Target: a putative toxin-antitoxin system toxin component of the PIN family, from Bacteria: MRADPLLPPYALVVVDTNVLLSAALVRSGTAALLVDRLLAHGKLVFTEVTFAEMESRIWKPRFDRYLSMETRRTILRELNASACWVDVPDRIAQQRHSRDPSDDAFIHAAKAAGVTRLVSGDDDLLCLDPLGELRILSPRDALGELGAGS
Starting design, a 72-residue minibinder: MSEGEFEILMGLFFYYAGFPPGYSREELEEMARRYRERHGLSEEELKRRLQELYREHQEEFDRAIREFIEAD

Predicted complex (target, then binder):
């Protein structure tokens, strides 16, 4: 599925895994406020690759003290149920953009969905902004762009 | 504010945010109680001040979070 160019910029958006984990861990922080507003305004885009990364990361033992097994299951279930799922064509999946190949999955998701916003705190992604019509923004900058309306 | 006080307040912010630092819950509750008594604050006033501190020092707080998430 591709975003209609007439849709608001955040109707469909890609958010990197670290931002989602931060939102889960620190409920009064900027990442959590941002993700909550993104879900209120639209949907998060996932591919099989980016969702698998979220799933793999959230089950790491380092989170056991902070996120119960039930909470992690609920997060994954709600993300899966609310997401806009996108398949990445081979021509997009072959593209190299970032110094770190694992970061390319988020760019692939954004291009396949035709979205104009990718939210990340990772300098390897942020340094690529702007990538054609895709803007790559920190959570703070994305929240500022969204939150002008209070 | 001293560096030690800032570290205490950062720990309290994370505690109320649901992401407690390496201190025990009991230690953080006692630190919060002592800070509140010293400054004449309700718990709600302390939470509000911690949120203001977070906004004022957001880059340092966010770096701490990222370092935890990215550590192997």
């Amino acid at each position: 599925m591709r975003a209609d160019p007439l849709l608001p910029p955040y109707a469909l958006v890609v958010v990197d895994t670290n931002v989602l984990l931060s939102a889960a861990l620190v409920r009064s922080g900027t990442a959590a406020l941002l993700v909550d507003r993104l879900l209120a305004h639209g949907k998060l885009v996932f591919t099989e690759v980016t969702f698998a990364e979220m799933e793999s990361r959230i089950w790491k033992p380092r989170f056991d003290r902070y996120l119960s097994m039930e909470t992690r299951r609920t997060i994954l279930r709600e993300l899966n149920a609310s997401a806009c799922w996108v398949d990445v064509p081979d021509r997009i999946a072959q593209q190299r953009h970032s110094r770190d190949p694992s970061d390319d999955a988020f760019i692939h998701a954004a291009k396949a969905a035709g979205v104009t916003r990718l939210v990340s705190g990772d300098d390897d992604l942020l340094c690529l902004d702007p990538l054609g019509e895709l803007r790559i923004l920190s959570p703070r900058d994305a929240l500022g762009e969204l939150g002008a309306g209070s | 504010m001293s560096e030690g006080e800032f570290e205490i307040l950062m720990g309290l912010f994370f505690y109320y945010a649901g992401f407690p630092p390496g201190y025990s819950r009991e230690e953080l509750e006692e630190m919060a109680r002592r800070y509140r008594e010293r400054h004449g604050l309700s718990e709600e006033e302390l939470k509000r001040r911690l949120q203001e501190l977070y906004r004022e020092h957001q880059e340092e707080f966010d770096r701490a979070i990222r370092e935890f998430i990215e550590a192997d």
Every structure and every outcome described here is a model's prediction, and none has been measured in an experiment.

## Design 1: Phe19Trp

**Problem:** The starting design is the first parent. Phe19 lies in the loop after the binder's first helix. What does Phe19Trp do to predicted affinity?

**Solution:** Predicted affinity is lower, so the parent stays. Phe19 packs on the target's Leu25, Val26 and Tyr66, whereas Trp19 keeps only Tyr66. New hydrogen bonds elsewhere, from the binder's Arg66 to the backbone of the target's Gly121 and from the backbone of the binder's Ile69 to the target's Arg57, don't make up for this. The bulkier Trp probably fits this pocket less well.

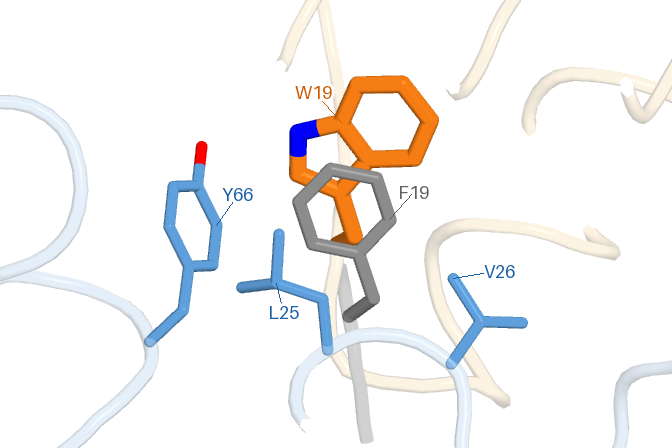
Phe19Trp with the target's Leu25, Val26 and Tyr66 in blue; the old side chain is gray and the new one orange. These views use one predicted model apiece and draw its polar contacts as dashes; a bond that most other predictions lack is treated as absent in the text.

## Design 2: Phe13Arg/Gln58Pro/Ala71Gly

**Problem:** Three mutations are made in the starting design: Phe13Arg in helix 1, Gln58Pro in helix 3 and Ala71Gly in the loop near the C-terminus. How does the complex respond?

**Solution:** The triple mutation is predicted to destabilize the complex strongly, and the parent is kept. In the parent, Phe13 packs on the target's Val26, Gln58 hydrogen-bonds to Thr30, and the backbone of residue 71 hydrogen-bonds to Arg62. The model can't place the mutant reliably, so its new contacts can't be read. Proline tends to disrupt helices, which may contribute, but the three effects can't be separated.

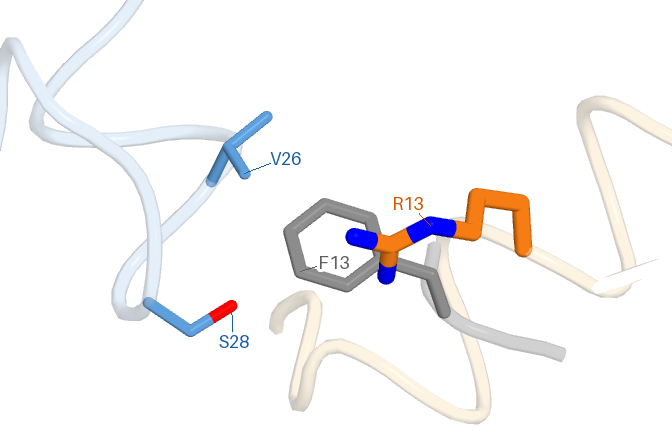
Phe13Arg with the target's Val26 and Ser28.

## Design 3: Pro21Ile

**Problem:** Pro21 sits in the same loop as Phe19. With the starting design still the parent, what is expected of Pro21Ile?

**Solution:** It is expected to enhance affinity, and Ile21 joins the parent. The contacts don't show why. Both Pro21 and Ile21 only graze the target's Tyr66, and the backbone hydrogen bond between the binder's Ala17 and the target's Arg27 is no longer seen.

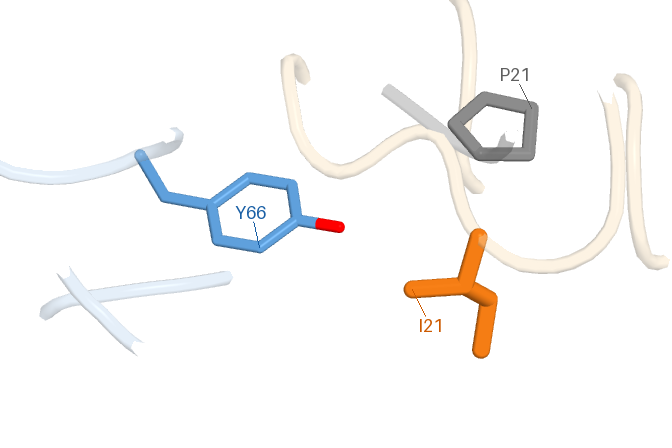
Pro21Ile with the target's Tyr66.

## Design 4: Ile65Leu

**Problem:** Ile65 is on helix 3. Leu has the same number of atoms but branches differently. Does Ile65Leu matter in the parent carrying Ile21?

**Solution:** It does: the mutation is predicted to destabilize the complex, and Ile65 stays. Leu65 still packs on the target's Ser22 and Val26, and the binder's Phe14 now packs on Val26 too. As the contact list doesn't explain the loss, side-chain shape may be what counts.

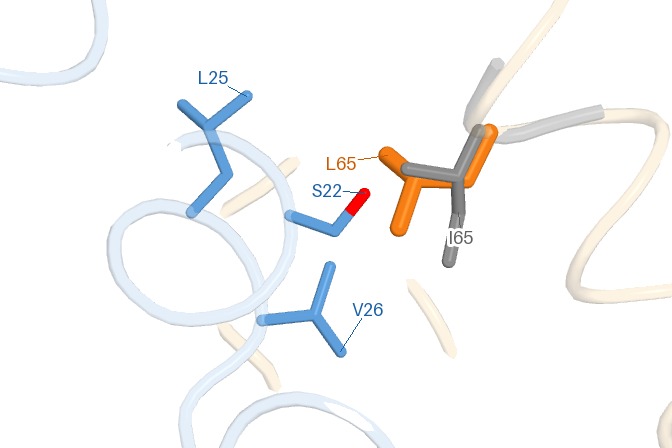
Ile65Leu with the target's Ser22, Leu25 and Val26.

## Design 5: Gln58Tyr/Glu59Asp

**Problem:** Two neighbors on helix 3 change together, Gln58Tyr and Glu59Asp. Where does predicted affinity go?

**Solution:** Predicted affinity is higher, and both mutations enter the parent. Gln58 hydrogen-bonds to the target's Thr30 and packs on Arg140; Tyr58 packs on both. Residue 59 goes from no steady contact to a slight touch on Arg140, and the backbone hydrogen bond between the binder's Ala17 and the target's Arg27 returns. The larger aromatic surface of Tyr58 is a plausible source of the gain, though the pair was not split.

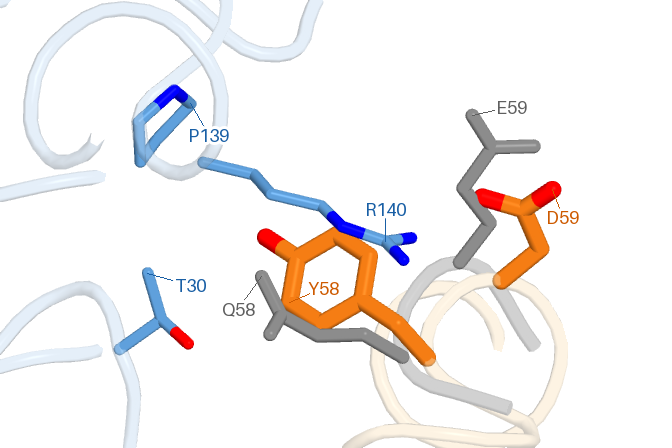
Gln58Tyr and Glu59Asp with the target's Thr30, Pro139 and Arg140.

## Design 6: Phe14Tyr

**Problem:** Phe14, on helix 1, has no steady contact with the target in the current parent. What does adding a hydroxyl through Phe14Tyr do?

**Solution:** The mutation is expected to reduce affinity and is dropped. Tyr14 does pack on the target's Val26, and the backbone of the binder's Asp72 gains a hydrogen bond to Arg62, but Ile65 no longer packs on Ser22. A polar hydroxyl may suit the surroundings of apolar Val26 poorly.

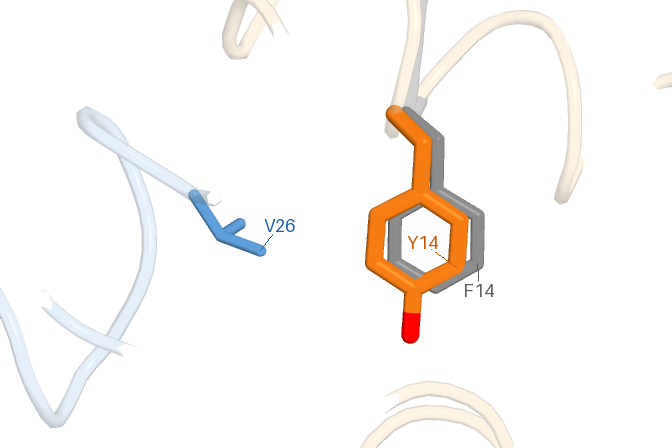
Phe14Tyr with the target's Val26.

## Design 7: Ile65Tyr

**Problem:** Position 65 on helix 3 is tested again, this time with a large aromatic residue. What follows from Ile65Tyr?

**Solution:** A large drop in predicted affinity follows, and the parent keeps Ile65. Tyr65 still packs on the target's Ser22 and Val26, and its side chain even hydrogen-bonds to the backbone of Ser22. Meanwhile the binder's Phe68 stops packing on Leu25 and Arg62. The bigger side chain probably crowds its surroundings.

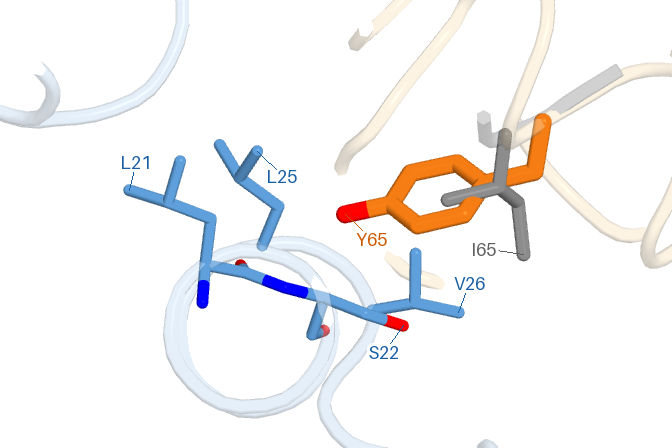
Ile65Tyr with the target's Leu21, Ser22, Leu25 and Val26.

## Design 8: Phe19Trp/Lys47Arg

**Problem:** Phe19Trp returns in the newer parent, joined by Lys47Arg on helix 3. Does the pair shift the prediction?

**Solution:** Hardly: predicted affinity is about the same, and neither mutation is carried forward. Trp19 now packs on the target's Leu25, Val26 and Tyr66, just as Phe19 does, and residue 47 has no steady contact either way. The binder's Phe14 gains packing on Val26 while Ile69 loses Leu25, a mixed exchange consistent with little net change.

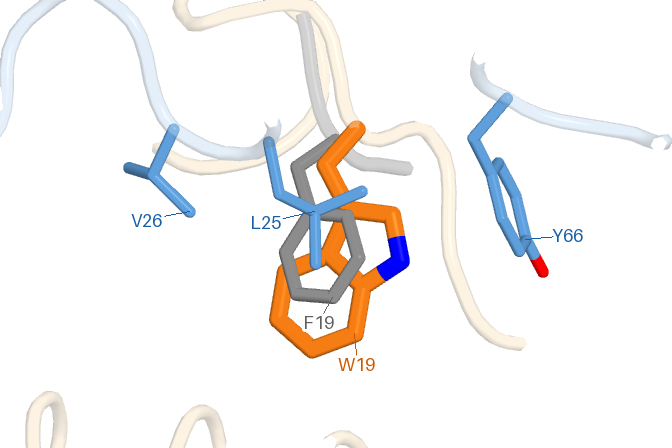
Phe19Trp with the target's Leu25, Val26 and Tyr66.

## Design 9: Met10Lys/Phe19Trp/Ala64Val

**Problem:** Phe19Trp now comes with Met10Lys on helix 1 and Ala64Val on helix 3. Is this combination better or worse than the parent?

**Solution:** The combination is predicted to stabilize the complex, and all three mutations are carried forward. Trp19 keeps the three contacts of Phe19, while residues 10 and 64 have no steady target contact before or after. Phe14 gains packing on the target's Val26, but Tyr58 loses Thr30 and Ile69 loses Leu25. These contacts don't explain the gain, and no single mutation can be credited.

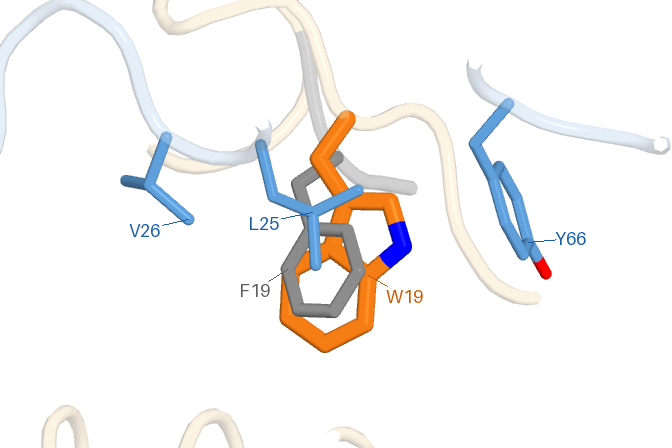
Phe19Trp with the target's Leu25, Val26 and Tyr66.

## Design 10: Phe68Trp

**Problem:** Phe68 is near the end of helix 3. How well is a larger aromatic ring tolerated there?

**Solution:** Phe68Trp leaves predicted affinity essentially unchanged, and the parent keeps Phe68. Either residue packs on the target's Leu25, Arg62, Phe63 and Tyr66, with a backbone hydrogen bond to Arg62. Ile69 regains Leu25 and Ile21 loses Tyr66. An aromatic side chain of either size seems to serve here.

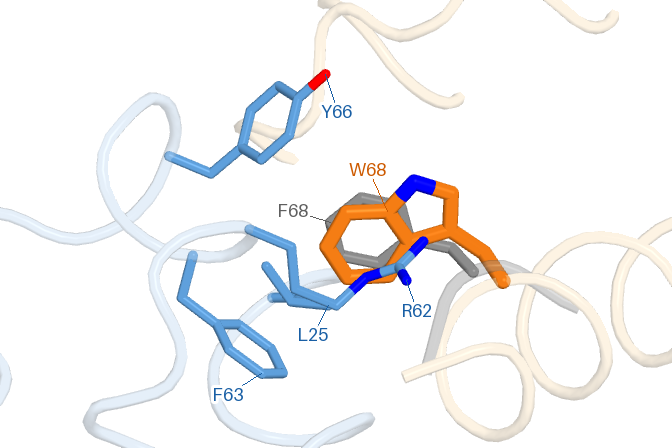
Phe68Trp with the target's Leu25, Arg62, Phe63 and Tyr66.

## Design 11: Tyr58Asn

**Problem:** Tyr58 arrived together with Asp59. What happens when it alone becomes Asn?

**Solution:** Tyr58Asn is expected to reduce affinity, so Tyr58 remains. Tyr58 packs on the target's Arg140, while Asn58 hydrogen-bonds to it instead. The small polar side chain probably can't replace the surface of the aromatic ring.

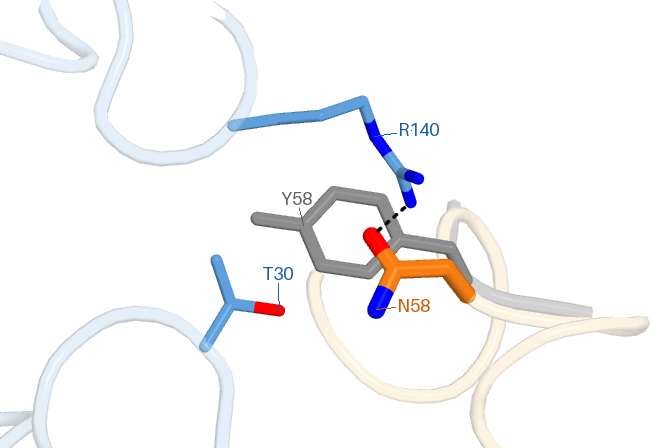
Tyr58Asn with the target's Thr30 and Arg140.

## Design 12: Gln51Ser/Ile65Val/Ile69Met

**Problem:** Three helix 3 positions change at once: Gln51Ser, Ile65Val and Ile69Met. What is the combined effect?

**Solution:** Together they are predicted to destabilize the complex, and none is kept. Gln51 loses its side-chain hydrogen bond to the backbone of the target's Ser28, and Val65 only grazes Ser22 and Val26. Met69 still packs on Asn18, Leu21 and Ser22 and adds Phe63, but the backbone hydrogen bond to Arg57 is gone. The shorter Ser and Val may reach the target less well, though the shares can't be separated.

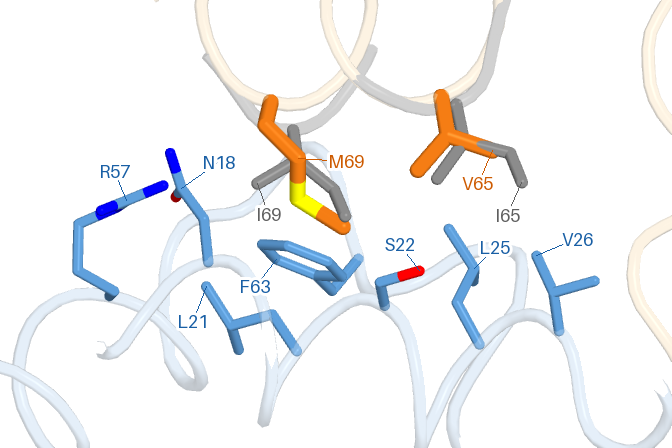
Ile65Val and Ile69Met with target residues including Asn18, Leu21, Ser22, Val26 and Phe63.

## Design 13: Ala17Ser

**Problem:** Ala17, on helix 1, packs on the target's Val26. What does a small hydroxyl bring in Ala17Ser?

**Solution:** Predicted affinity barely moves, and Ala17 stays. Ser17 keeps Val26 and the backbone hydrogen bond with Arg27, then adds packing and a hydrogen bond to Ser28, which Phe13 also packs on. The extra polar contact may simply offset the cost of burying a hydroxyl.

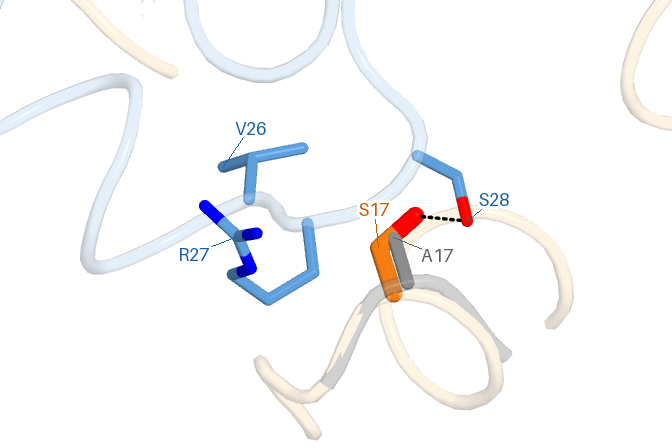
Ala17Ser with the target's Val26, Arg27 and Ser28.

## Design 14: Ala17Asp

**Problem:** The same position now receives a charged side chain. How does Ala17Asp compare with the parent?

**Solution:** Far worse: the mutation is predicted to destabilize the complex strongly, and it is rejected. Asp17 packs on the target's Val26 and its side chain hydrogen-bonds to Ser28 and to the backbone of Arg27 and Ser28. Gln51 also bonds to Ser28. Yet the backbone-to-backbone bond with Arg27 disappears, Phe14 loses Val26 and Ile21 loses Tyr66. A negative charge beside apolar Val26 is a likely cost.

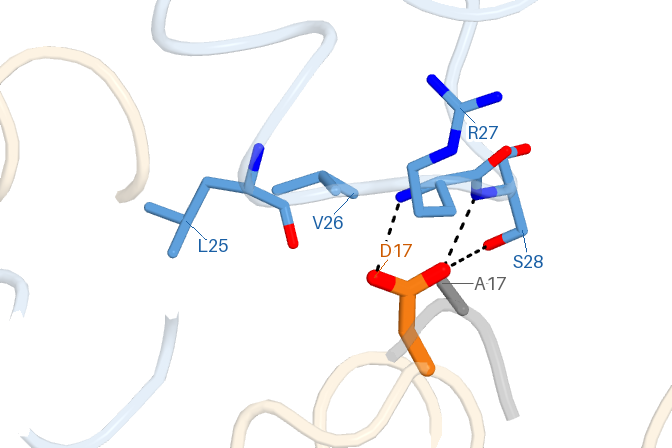
Ala17Asp with the target's Leu25, Val26, Arg27 and Ser28.

## Design 15: Tyr54Arg

**Problem:** Tyr54, on helix 3, faces the target's loop around Gly29. Can Arg take its place?

**Solution:** Tyr54Arg is expected to reduce affinity greatly, and the parent is unchanged. Tyr54 packs on Gly29 and hydrogen-bonds to Thr30, including its backbone. Arg54 retains only a hydrogen bond to Thr30, although Tyr58 now packs there too. Losing the aromatic ring probably matters most.

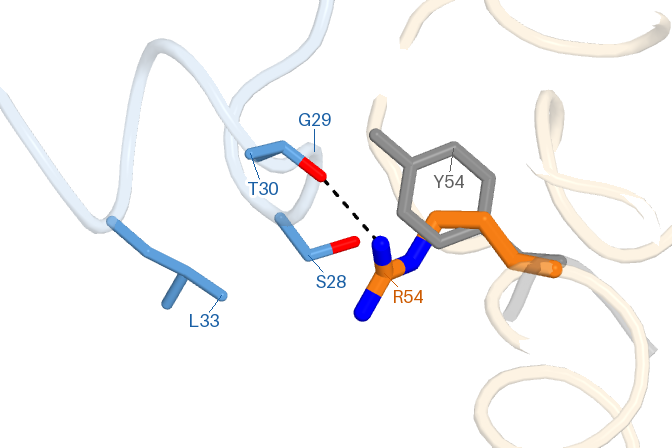
Tyr54Arg with the target's Ser28, Gly29, Thr30 and Leu33.

## Design 16: Phe13Gln

**Problem:** Phe13 was earlier changed only as part of a trio. What does Phe13Gln do alone?

**Solution:** Predicted affinity is much lower, and Phe13 is retained. Phe13 packs on the target's Val26; Gln13 has no steady contact. Phe14 also loses Val26, Ile21 loses Tyr66 and Gln51 loses its bond to the backbone of Ser28, while Tyr58 gains Thr30. A polar side chain is likely a poor partner for Val26.

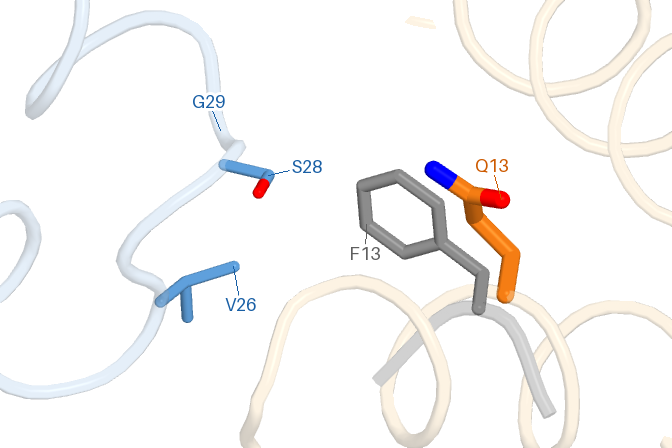
Phe13Gln with the target's Val26, Ser28 and Gly29.

## Design 17: Trp19Phe

**Problem:** The parent has carried Trp19 since it arrived with Lys10 and Val64. What does restoring Phe19 alone do?

**Solution:** Trp19Phe is predicted to stabilize the complex, and it becomes part of the parent. Both residues pack on the target's Leu25, Val26 and Tyr66. With Phe19, Tyr58 regains Thr30 and Ile69 regains Leu25, though Ile21 loses Tyr66. The smaller ring may let its neighbors settle better.

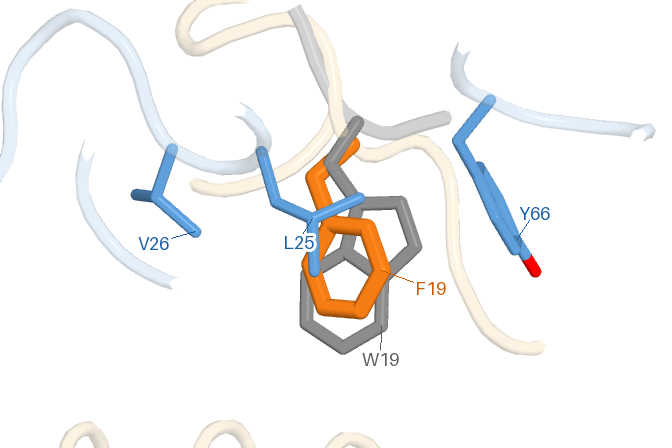
Trp19Phe with the target's Leu25, Val26 and Tyr66.

## The best design

This last parent is the best design overall, with predicted affinity far higher than the start. It carries Met10Lys, Pro21Ile, Gln58Tyr, Glu59Asp and Ala64Val.

Final design: MSEGEFEILKGLFFYYAGFPIGYSREELEEMARRYRERHGLSEEELKRRLQELYREHYDEFDRVIREFIEAD

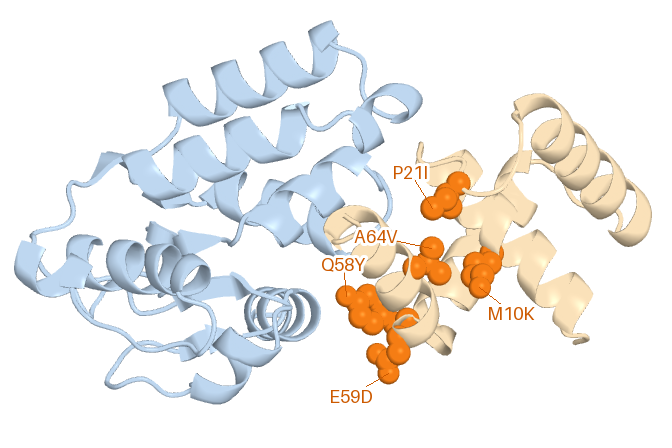
The whole final complex, target pale blue and binder pale orange, with side chains that differ from the start as orange spheres.

## What this target wants from a binder

The predictions favor an apolar face on helix 1 and the following loop, set against the target's Val26, Leu25 and Tyr66. Phe is preferred at position 13, where Gln alone is very costly, and at 14, where Tyr is worse. Position 17 calls for something small: Ala and Ser are about equal, while Asp is strongly disfavored. At 19, Phe beats Trp in both direct comparisons.

On helix 3, Tyr54 and Tyr58 cover the target's Gly29, Thr30 and Arg140. Arg at 54 and Asn at 58 each lower predicted affinity, even though both still hydrogen-bond to the target. Position 65 favors Ile over Leu and, by a wide margin, over Tyr. Position 68 accepts Phe or Trp against Leu25, Arg62, Phe63 and Tyr66. Gln51 and Ile69 also make contacts, but they were changed only within a losing trio, so their own importance is uncertain.

Gains can also come without a visible cause. Ile21 helps while barely touching the target, and Lys10 and Val64, which have no steady contact, arrived in a favorable set whose benefit probably did not come from Trp19. What the predictions advise against is putting charge or polarity beside Val26, crowding position 65, or trading an aromatic ring at 54 or 58 for a hydrogen bond alone.